The starting design is an antibody Fv set against UPF0235 protein HY449_04170, from Archaea. Its heavy chain lies across a group of target strands, while its light chain holds a neighbouring strand and the loop that follows it.

Target sequence: MEKAGGEMIIHVKVKPKSGKREVESFGDGRYLVYLKEPPENGRANIELLNVLSKFLGTPATRIKIKTGFTSNNKMLEVS

Starting design: VH: QVQLQQSGPRLVRPSQTLSLTCAISGDSVNRKYVFWSWIRQSPSRGLEWLGRTDYFGDWDNDYAVSVKSRITVNPDTSRNQFTLQLNSVTPEDTALYYCARTEYGGDTTGLEFDYWGQGTLVTVSS VL: QSALTQPASVSGSPGQSITISCTGTSSVADYLKILSWYQQHPDKAPKVLLYEVSKRPSGVSSRFSGSKSGNTASLTISGLQAEDQADYHCSSVDRNNHFVFGGGTKLTVL

Predicted starting complex, target first:
């Protein structure tokens, strides 16, 4: 049962244009994510959601960037 | 015990660069999942976050929009410290300046500033 | 106008409960789940009282409690004591993960 308004918060450092797609987990909701797409036009953000969806086993529609839309330091909710 | 010790000049002339140093003991400036921030406080604007640095194999910086064109935050791993440089200051930059730490993720899931420096009052005046 | 709005001052008598509000505009309202509160005595750096709205760090009295409803977070101080006289600040982030502070509230203990 989810808490009232209680999505899980995760913290992600993103490395776009890295030539690979890889997720490193450091425990306690902390991740480093390597992406191939550049940050421009939201392309890395779209790729991020897909990469995290696969890694976490959660539909991408349940993963939402809450802050850091233009930053490599992002906070996301996973519902 | 984590301590943040500030140093730097307290009087700066308009158009010059304000430079402050925050020396860290009990922690490492390049520890992952830590933001090292500069914050200032003035009667007219209250507390105002200026910017931060963090390390994940390389250094990443993020700055408040209001100062982005003038600010640099520089980490120094060998001295275990980080500095603020604010260029082209005006009297509106007169404030009490703090450095502060945030751990993100881990045992604390919030973004609170858990350790602060002692504060440095910087006056910008001719 | 600050993205986080606090009353400029509040007052109470010893033993009473008081509440300090922190209301987010649309630019920060979605981020109130991670809001933190700070106590600042004169000539001292701020000290964290609460994080994630209502969680207390070790060593912070249970007299300090927090809640949120809609776009407003609240700090409640029960059993008001003279040493509670201080400035109180709320803080959260904006959509770009930049920190923001409320304007601060001066609490006077009568």
């Amino acid at each position: 049962m989810e808490k009232a308004g209680g999505e899980m918060i995760i913290h992600v450092k993103v490395k776009p244009k890295s030539g690979k797609r890889e997720v490193e987990s450091f425990g306690d909701g902390r991740y480093l994510v390597y992406l191939k797409e550049p940050p421009e036009n939201g392309r890395a953000n779209i790729e991020l959601l897909n990469v995290l969806s696969k890694f976490l086993g959660t539909p991408a529609t349940r993963i939402k960037i809450k802050t850091g839309f233009t930053s490599n330091n992002k906070m996301l909710e996973v519902s | 015990q984590v301590q943040l010790q500030q140093s730097g000049p307290r009087l700066v002339r308009p158009s010059q660069t304000l430079s402050l140093t925050c020396a860290i003991s009990g922690d490492s400036v390049n520890r992952k999942y830590v933001f090292w921030s500069w914050i200032r406080q003035s009667p007219s604007r209250g507390l105002e976050w200026l910017g931060r640095t963090d390390y994940f194999g390389d250094w990443d910086n993020d700055y408040a929009v209001s100062v982005k064109s003038r600010i640099t935050v520089n980490p120094d791993t060998s001295r275990n410290q980080f500095t603020l440089q604010l260029n082209s200051v005006t009297p509106e930059d007169t404030a009490l300046y703090y450095c502060a730490r945030t751990e993100y993720g881990g045992d604390t899931t919030g973004l609170e500033f858990d350790y602060w420096g002692q504060g440095t009052l910087v006056t910008v005046s001719s | 106008q600050s993205a986080l709005t606090q009353p400029a001052s509040v007052s109470g008598s010893p033993g009473q409960s008081i509440t300090i509000s922190c209301t987010g505009t649309s630019s920060v309202a979605d981020y109130l789940k991670i809001l933190s509160w700070y106590q600042q005595h004169p000539d001292k750096a701020p000290k964290v009282l609460l994080y994630e709205v209502s969680k207390r760090p070790s060593g912070v009295s249970s007299r300090f409690s927090g809640s949120k409803s809609g776009n407003t977070a609240s700090l409640t101080i029960s059993g008001l004591q003279a040493e509670d006289q201080a400035d109180y600040h709320c803080s959260s982030v904006d959509r770009n993960n930049h920190f923001v502070f409320g304007g601060g509230t001066k609490l006077t203990v009568l």

All structures and changes in binding described here are computational predictions, not observations. Residues are numbered sequentially along each chain, not by an antibody convention.

Heavy-chain Tyr33 rests against target Phe26 and Arg30, and heavy-chain Tyr104 against target His11. Heavy-chain Asp54, Asp58 and Asp60 form salt bridges with the target's Lys13 or Lys15. The light chain's CDR-L3 loop follows target Thr67 to Thr70, largely through backbone hydrogen bonds.

The first variant changes light-chain valine 93 to alanine, and it ranks worse than the start. Valine, in CDR-L3, packs against target Thr67, and alanine may be too short to do so. The variant's placement on the target is uncertain, however, so this explanation is tentative. Valine stays.

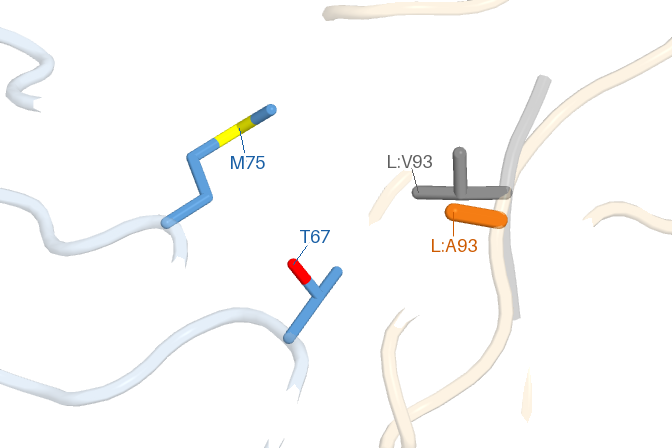
Light-chain valine 93 to alanine near target Thr67 and Met75, with the old side chain gray, the new one orange and target residues blue. Each close-up shows one of several predicted models, with close polar atoms joined by dashes; the text goes by what most predictions agree on, which may be fewer bonds.

Changing heavy-chain tyrosine 104 to tryptophan puts the design ahead in the prediction. From CDR-H3, tyrosine touches only target His11, whereas tryptophan also reaches Val12, Lys13 and Asn73. An aromatic face without tyrosine's hydroxyl appears to suit these strands, even though heavy-chain Asp60 loses its hydrogen bond to target Asn73. The replacement is carried forward.

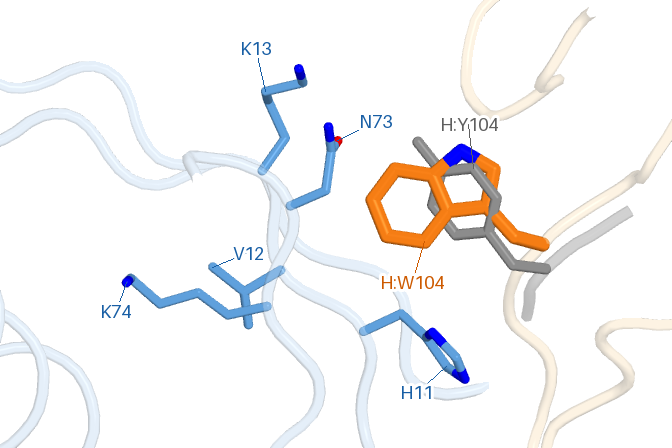
Heavy-chain tyrosine 104 to tryptophan, with target His11, Val12, Lys13, Asn73 and Lys74.

The next variant combines heavy-chain phenylalanine 35 to histidine with light-chain asparagine 96 to aspartate. The modelled interaction gets far stronger. Histidine, in CDR-H1, lies against target Asn73 as phenylalanine does. In CDR-L3, the asparagine's backbone hydrogen bond to target Thr67 gives way to aspartate packing against target Thr70 and hydrogen bonding with it, a natural pairing of carboxylate and hydroxyl.

Elsewhere in the heavy chain, Thr109 gains a backbone hydrogen bond to target His11 and Leu111 meets target Met75, while Trp104 leaves target Lys13. Neither replacement can be credited alone, and both join the best design so far.

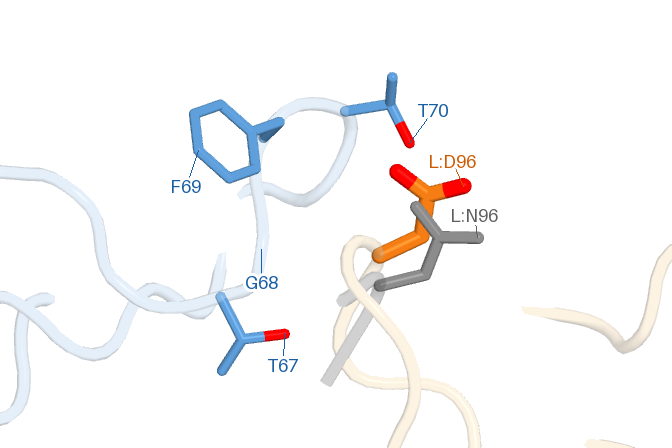
Light-chain asparagine 96 to aspartate, with target Thr67, Gly68, Phe69 and Thr70.

With heavy-chain tyrosine 33 to threonine and light-chain tyrosine 31 to phenylalanine, the design ranks far worse. The heavy-chain tyrosine covers target His11, Phe26 and Arg30 and hydrogen bonds to the backbone of target His11 and Tyr31; the small threonine retains only Phe26. The light-chain phenylalanine keeps its packing and adds target Met75, but has no hydroxyl for the bond to the backbone of target Lys66. Either loss could matter, and both replacements are dropped.

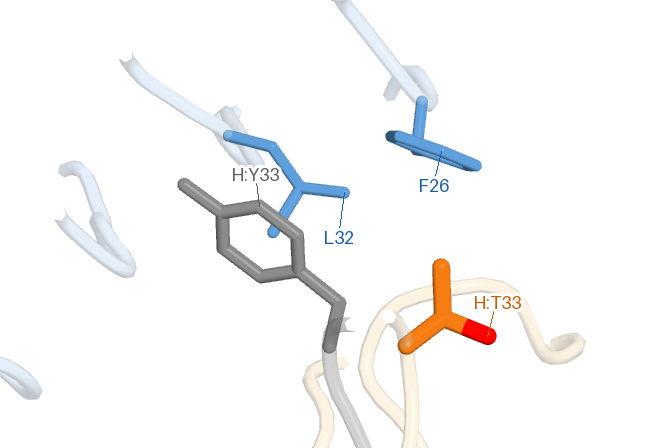
Heavy-chain tyrosine 33 to threonine near target Phe26 and Leu32, with the old binder laid onto the new pose.

Heavy-chain threonine 109 to isoleucine comes out behind in the prediction. Threonine, in CDR-H3, touches target Met75 and bonds through its backbone to target His11. Isoleucine makes no lasting contact, and heavy-chain Tyr33 also loses hold of that histidine. The larger, nonpolar side chain may alter how the loop sits, so that even a backbone bond is lost. Threonine is retained.

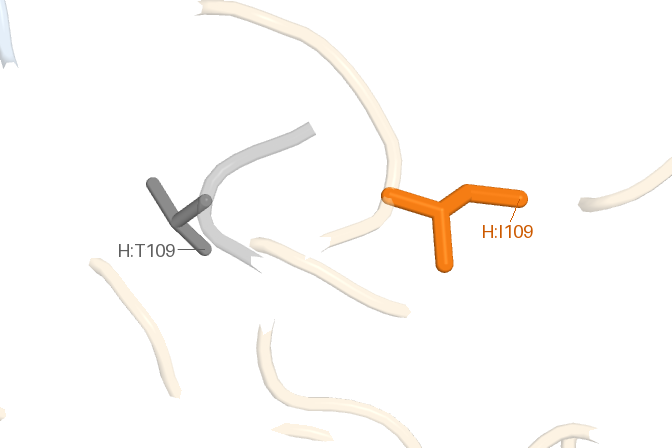
Heavy-chain threonine 109 to isoleucine, with the old binder laid onto the new pose and no target residue close enough to draw.

When light-chain lysine 33 changes to proline, the modelled interaction gets far weaker. This CDR-L1 lysine forms a salt bridge with target Glu77, although it also lies near the like-charged target Lys66. Proline finds no stable partner, and heavy-chain contacts with target His11 and Asn73 disappear too. The missing charge and proline's constraint on the backbone may both contribute. Lysine stays.

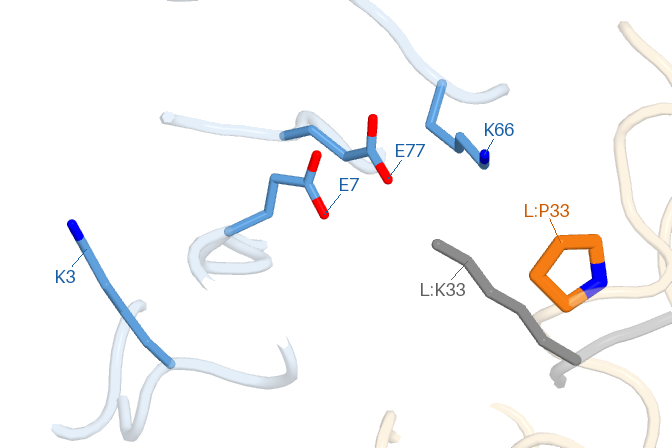
Light-chain lysine 33 to proline, with target Lys3, Glu7, Lys66 and Glu77.

A variant with light-chain arginine 95 to glycine ranks worse and is set aside. Glycine preserves the backbone hydrogen bonds to target Thr67, Gly68 and Phe69, but the arginine's packing against Phe69 is gone. Backbone pairing here seems to benefit from a long side chain lying against the ring, and glycine may also loosen CDR-L3.

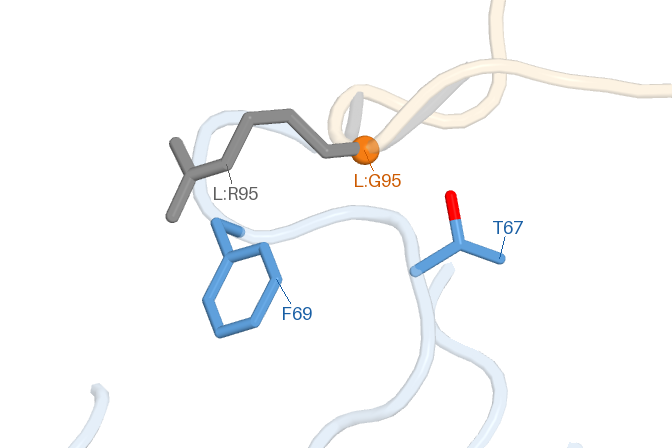
Light-chain arginine 95 to glycine, with target Thr67 and Phe69.

Changing light-chain aspartate 96 to tyrosine leaves the design far behind in the prediction. Tyrosine still touches target Thr70 but no longer hydrogen bonds to it. This loop probably favors a compact hydrogen-bond acceptor over a bulky ring, and aspartate remains.

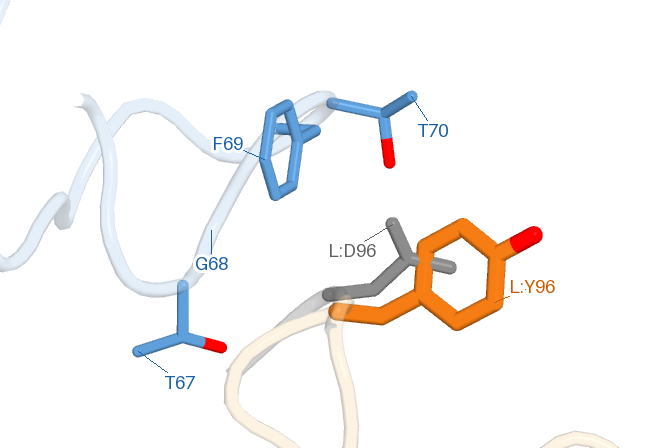
Light-chain aspartate 96 to tyrosine, with target Thr67, Gly68, Phe69 and Thr70.

Heavy-chain threonine 109 to lysine makes the modelled interaction weaker. Lysine forms a salt bridge with target Asp28 in place of threonine's contacts with target His11 and Met75. The binder shifts, and heavy-chain Tyr33 again parts from target His11. The new charge pair apparently does not repay the disturbance, so threonine is kept.

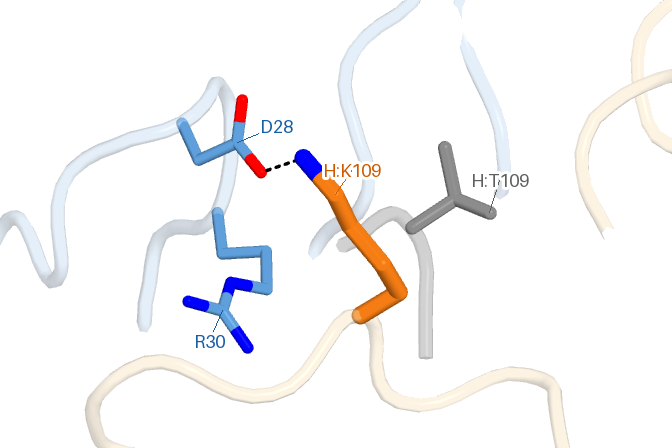
Heavy-chain threonine 109 to lysine near target Asp28 and Arg30, with the old binder laid onto the new pose.

The variant carrying heavy-chain phenylalanine 56 to tyrosine ranks about level with the best design so far. Either CDR-H2 residue lies against target Lys13 and Leu32 and makes a backbone hydrogen bond to target Lys15. Tyrosine loses contact with target Phe26, and its hydroxyl finds no evident partner. Phenylalanine stays.

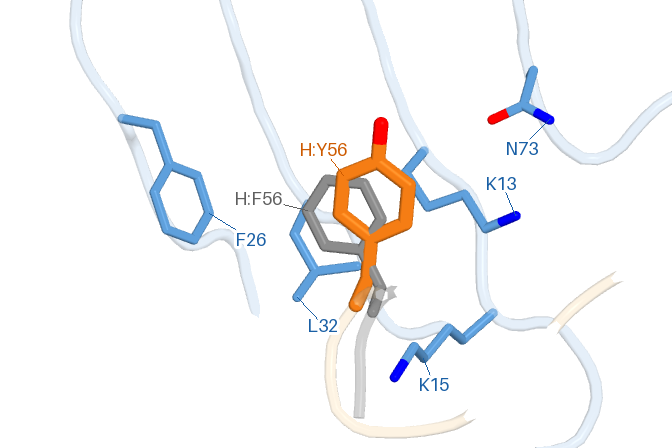
Heavy-chain phenylalanine 56 to tyrosine, with target Lys13, Lys15, Phe26, Leu32 and Asn73.

Two heavy-chain replacements together, histidine 35 to phenylalanine and tryptophan 104 to leucine, rank far worse. Position 35 keeps its contact with target Asn73. Tryptophan at this stage spans target His11, Val12, Asn73, Lys74 and Met75, of which leucine reaches only His11. Losing the flat aromatic surface is a plausible cause, though the pair does not isolate it. Neither replacement is kept.

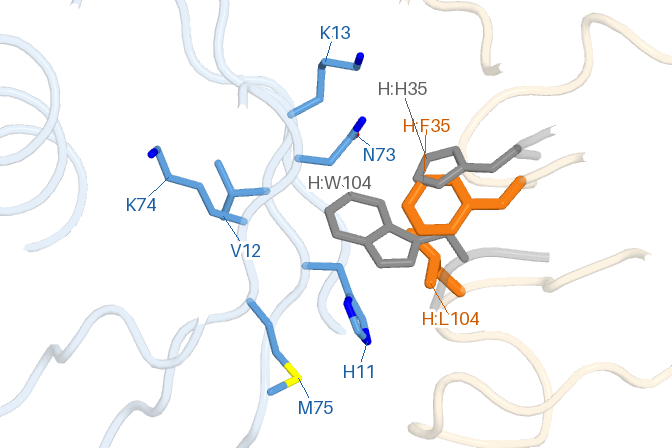
Heavy-chain tryptophan 104 to leucine and histidine 35 to phenylalanine, with target His11 to Lys13 and Asn73 to Met75.

With heavy-chain glycine 105 to arginine, the design comes out behind in the prediction. Glycine only grazes target His11 and Arg30, and arginine settles on nothing, while heavy-chain Lys32 loses target Phe26 and heavy-chain Tyr33 loses target His11. A long, positive side chain may be hard to accommodate so near the target's own arginine. Glycine remains.

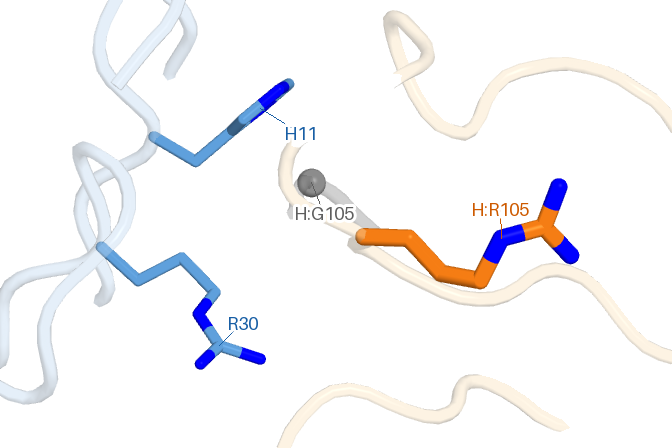
Heavy-chain glycine 105 to arginine, with target His11 and Arg30.

When heavy-chain tyrosine 33 changes to tryptophan, the modelled interaction gets stronger. Tryptophan gives up the hydrogen bonds to the target backbone, but keeps the packing against target His11, Phe26 and Arg30 and extends it to target Tyr31. Broad ring contact therefore seems to count for more here than the hydroxyl does. This variant becomes the best design so far.

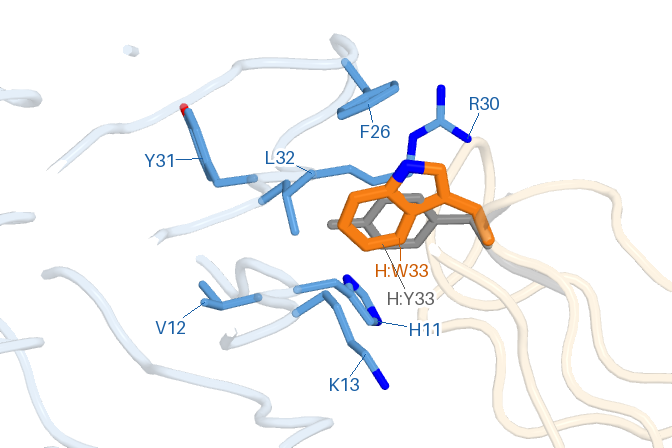
Heavy-chain tyrosine 33 to tryptophan, with target residues including His11, Phe26, Arg30 and Tyr31.

Pairing heavy-chain histidine 35 to phenylalanine with light-chain asparagine 97 to phenylalanine leaves the prediction about unchanged. Heavy-chain position 35 again touches target Asn73 either way. The light-chain phenylalanine exchanges a hydrogen bond to that residue's backbone for packing against target Asn73 and Met75, and several CDR-H3 contacts rearrange. Gains and losses may cancel, and the pair is not adopted.

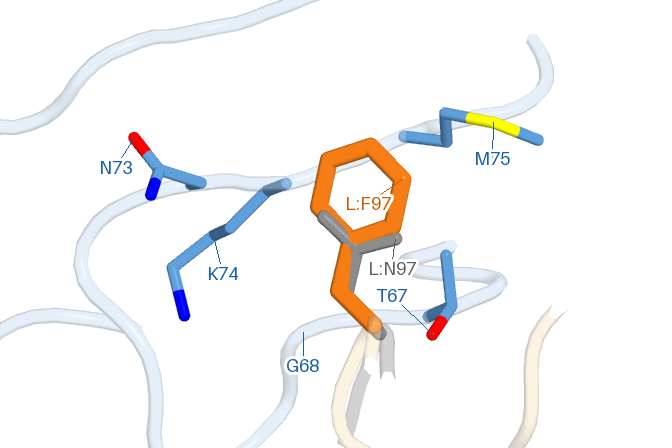
Light-chain asparagine 97 to phenylalanine, with target Thr67, Gly68, Asn73, Lys74 and Met75.

Light-chain asparagine 97 to methionine ranks about the same as the best design so far. Methionine keeps the contacts with target Thr67 and, like phenylalanine, trades the bond to the target Asn73 backbone for packing on target Asn73 and Met75. Polar and nonpolar contacts appear to be of similar value at this site. Asparagine stays.

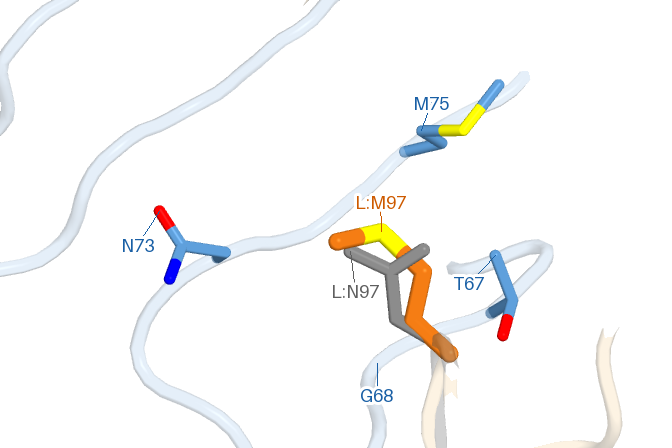
Light-chain asparagine 97 to methionine, with target Thr67, Gly68, Asn73 and Met75.

After the change of heavy-chain tryptophan 104 to phenylalanine, the modelled interaction holds roughly steady. The smaller ring keeps target His11, Asn73 and Lys74 and adds Met75, while heavy-chain Trp33 takes over the contact with target Val12. Ring size alone thus seems not to explain tryptophan's earlier advantage over tyrosine, although the surrounding residues have since changed. Tryptophan is retained.

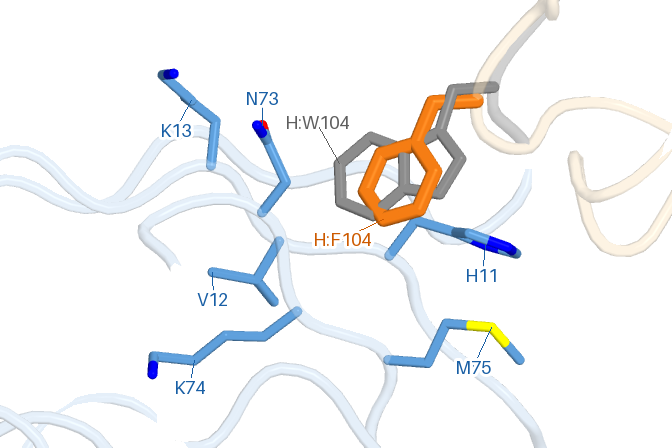
Heavy-chain tryptophan 104 to phenylalanine, with target His11 to Lys13 and Asn73 to Met75.

A variant combining heavy-chain phenylalanine 56 to asparagine and heavy-chain glycine 106 to leucine comes out about even in the prediction. Asparagine keeps the contacts with target Lys13 and Lys15 but loses Leu32. Leucine rests against target Arg30, which glycine only brushes, and heavy-chain Asp107 no longer sits near the like-charged target Asp28. These effects may offset each other or may all be small. Neither replacement is carried forward.

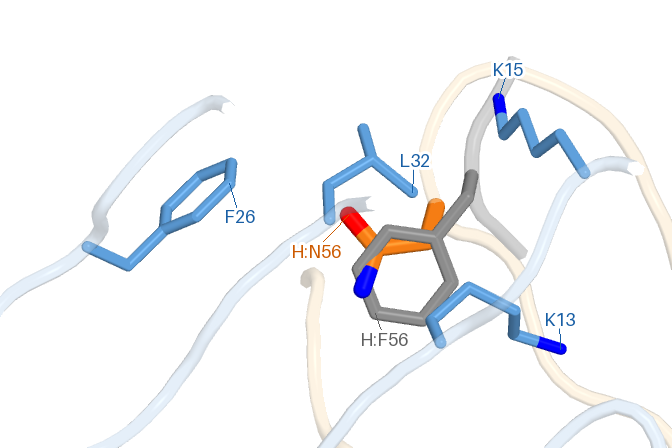
Heavy-chain phenylalanine 56 to asparagine, with target Lys13, Lys15, Phe26 and Leu32.

The best design overall differs from the start by heavy-chain Trp33, His35 and Trp104 and light-chain Asp96. It ranks far better than the start, and its interface is predicted with confidence.

Final design: VH: QVQLQQSGPRLVRPSQTLSLTCAISGDSVNRKWVHWSWIRQSPSRGLEWLGRTDYFGDWDNDYAVSVKSRITVNPDTSRNQFTLQLNSVTPEDTALYYCARTEWGGDTTGLEFDYWGQGTLVTVSS VL: QSALTQPASVSGSPGQSITISCTGTSSVADYLKILSWYQQHPDKAPKVLLYEVSKRPSGVSSRFSGSKSGNTASLTISGLQAEDQADYHCSSVDRDNHFVFGGGTKLTVL

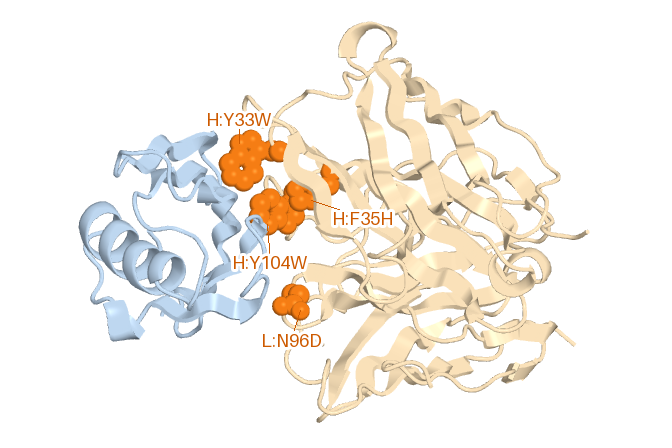
The whole final complex, with the target pale blue, the binder pale orange and the side chains that differ from the start as orange spheres.

Against this target, the predictions favor aromatic faces on the strands around the target's His11. Heavy-chain position 33 does best with tryptophan, and heavy-chain position 104 with tryptophan or phenylalanine. Nearby, they favor keeping the small heavy-chain Gly105 and Thr109. Along the target's Lys66 to Thr70, they favor light-chain Val93 and Arg95 for packing and light-chain Asp96 for a hydrogen bond, with lysine preferred to proline at light-chain position 33. The heavy-chain aspartates facing target Lys13 and Lys15 supply complementary charge, though no variant tests them.

Heavy-chain position 56 and light-chain position 97 appear tolerant, and the separate value of heavy-chain His35 is unresolved. The predictions disfavor trimming the packing side chains of CDR-L3, placing a bulky ring against target Thr70, and enlarging heavy-chain positions 105 or 109, even for a new salt bridge. On the evidence of paired replacements, they also disfavor giving up the ring at heavy-chain position 33 or 104.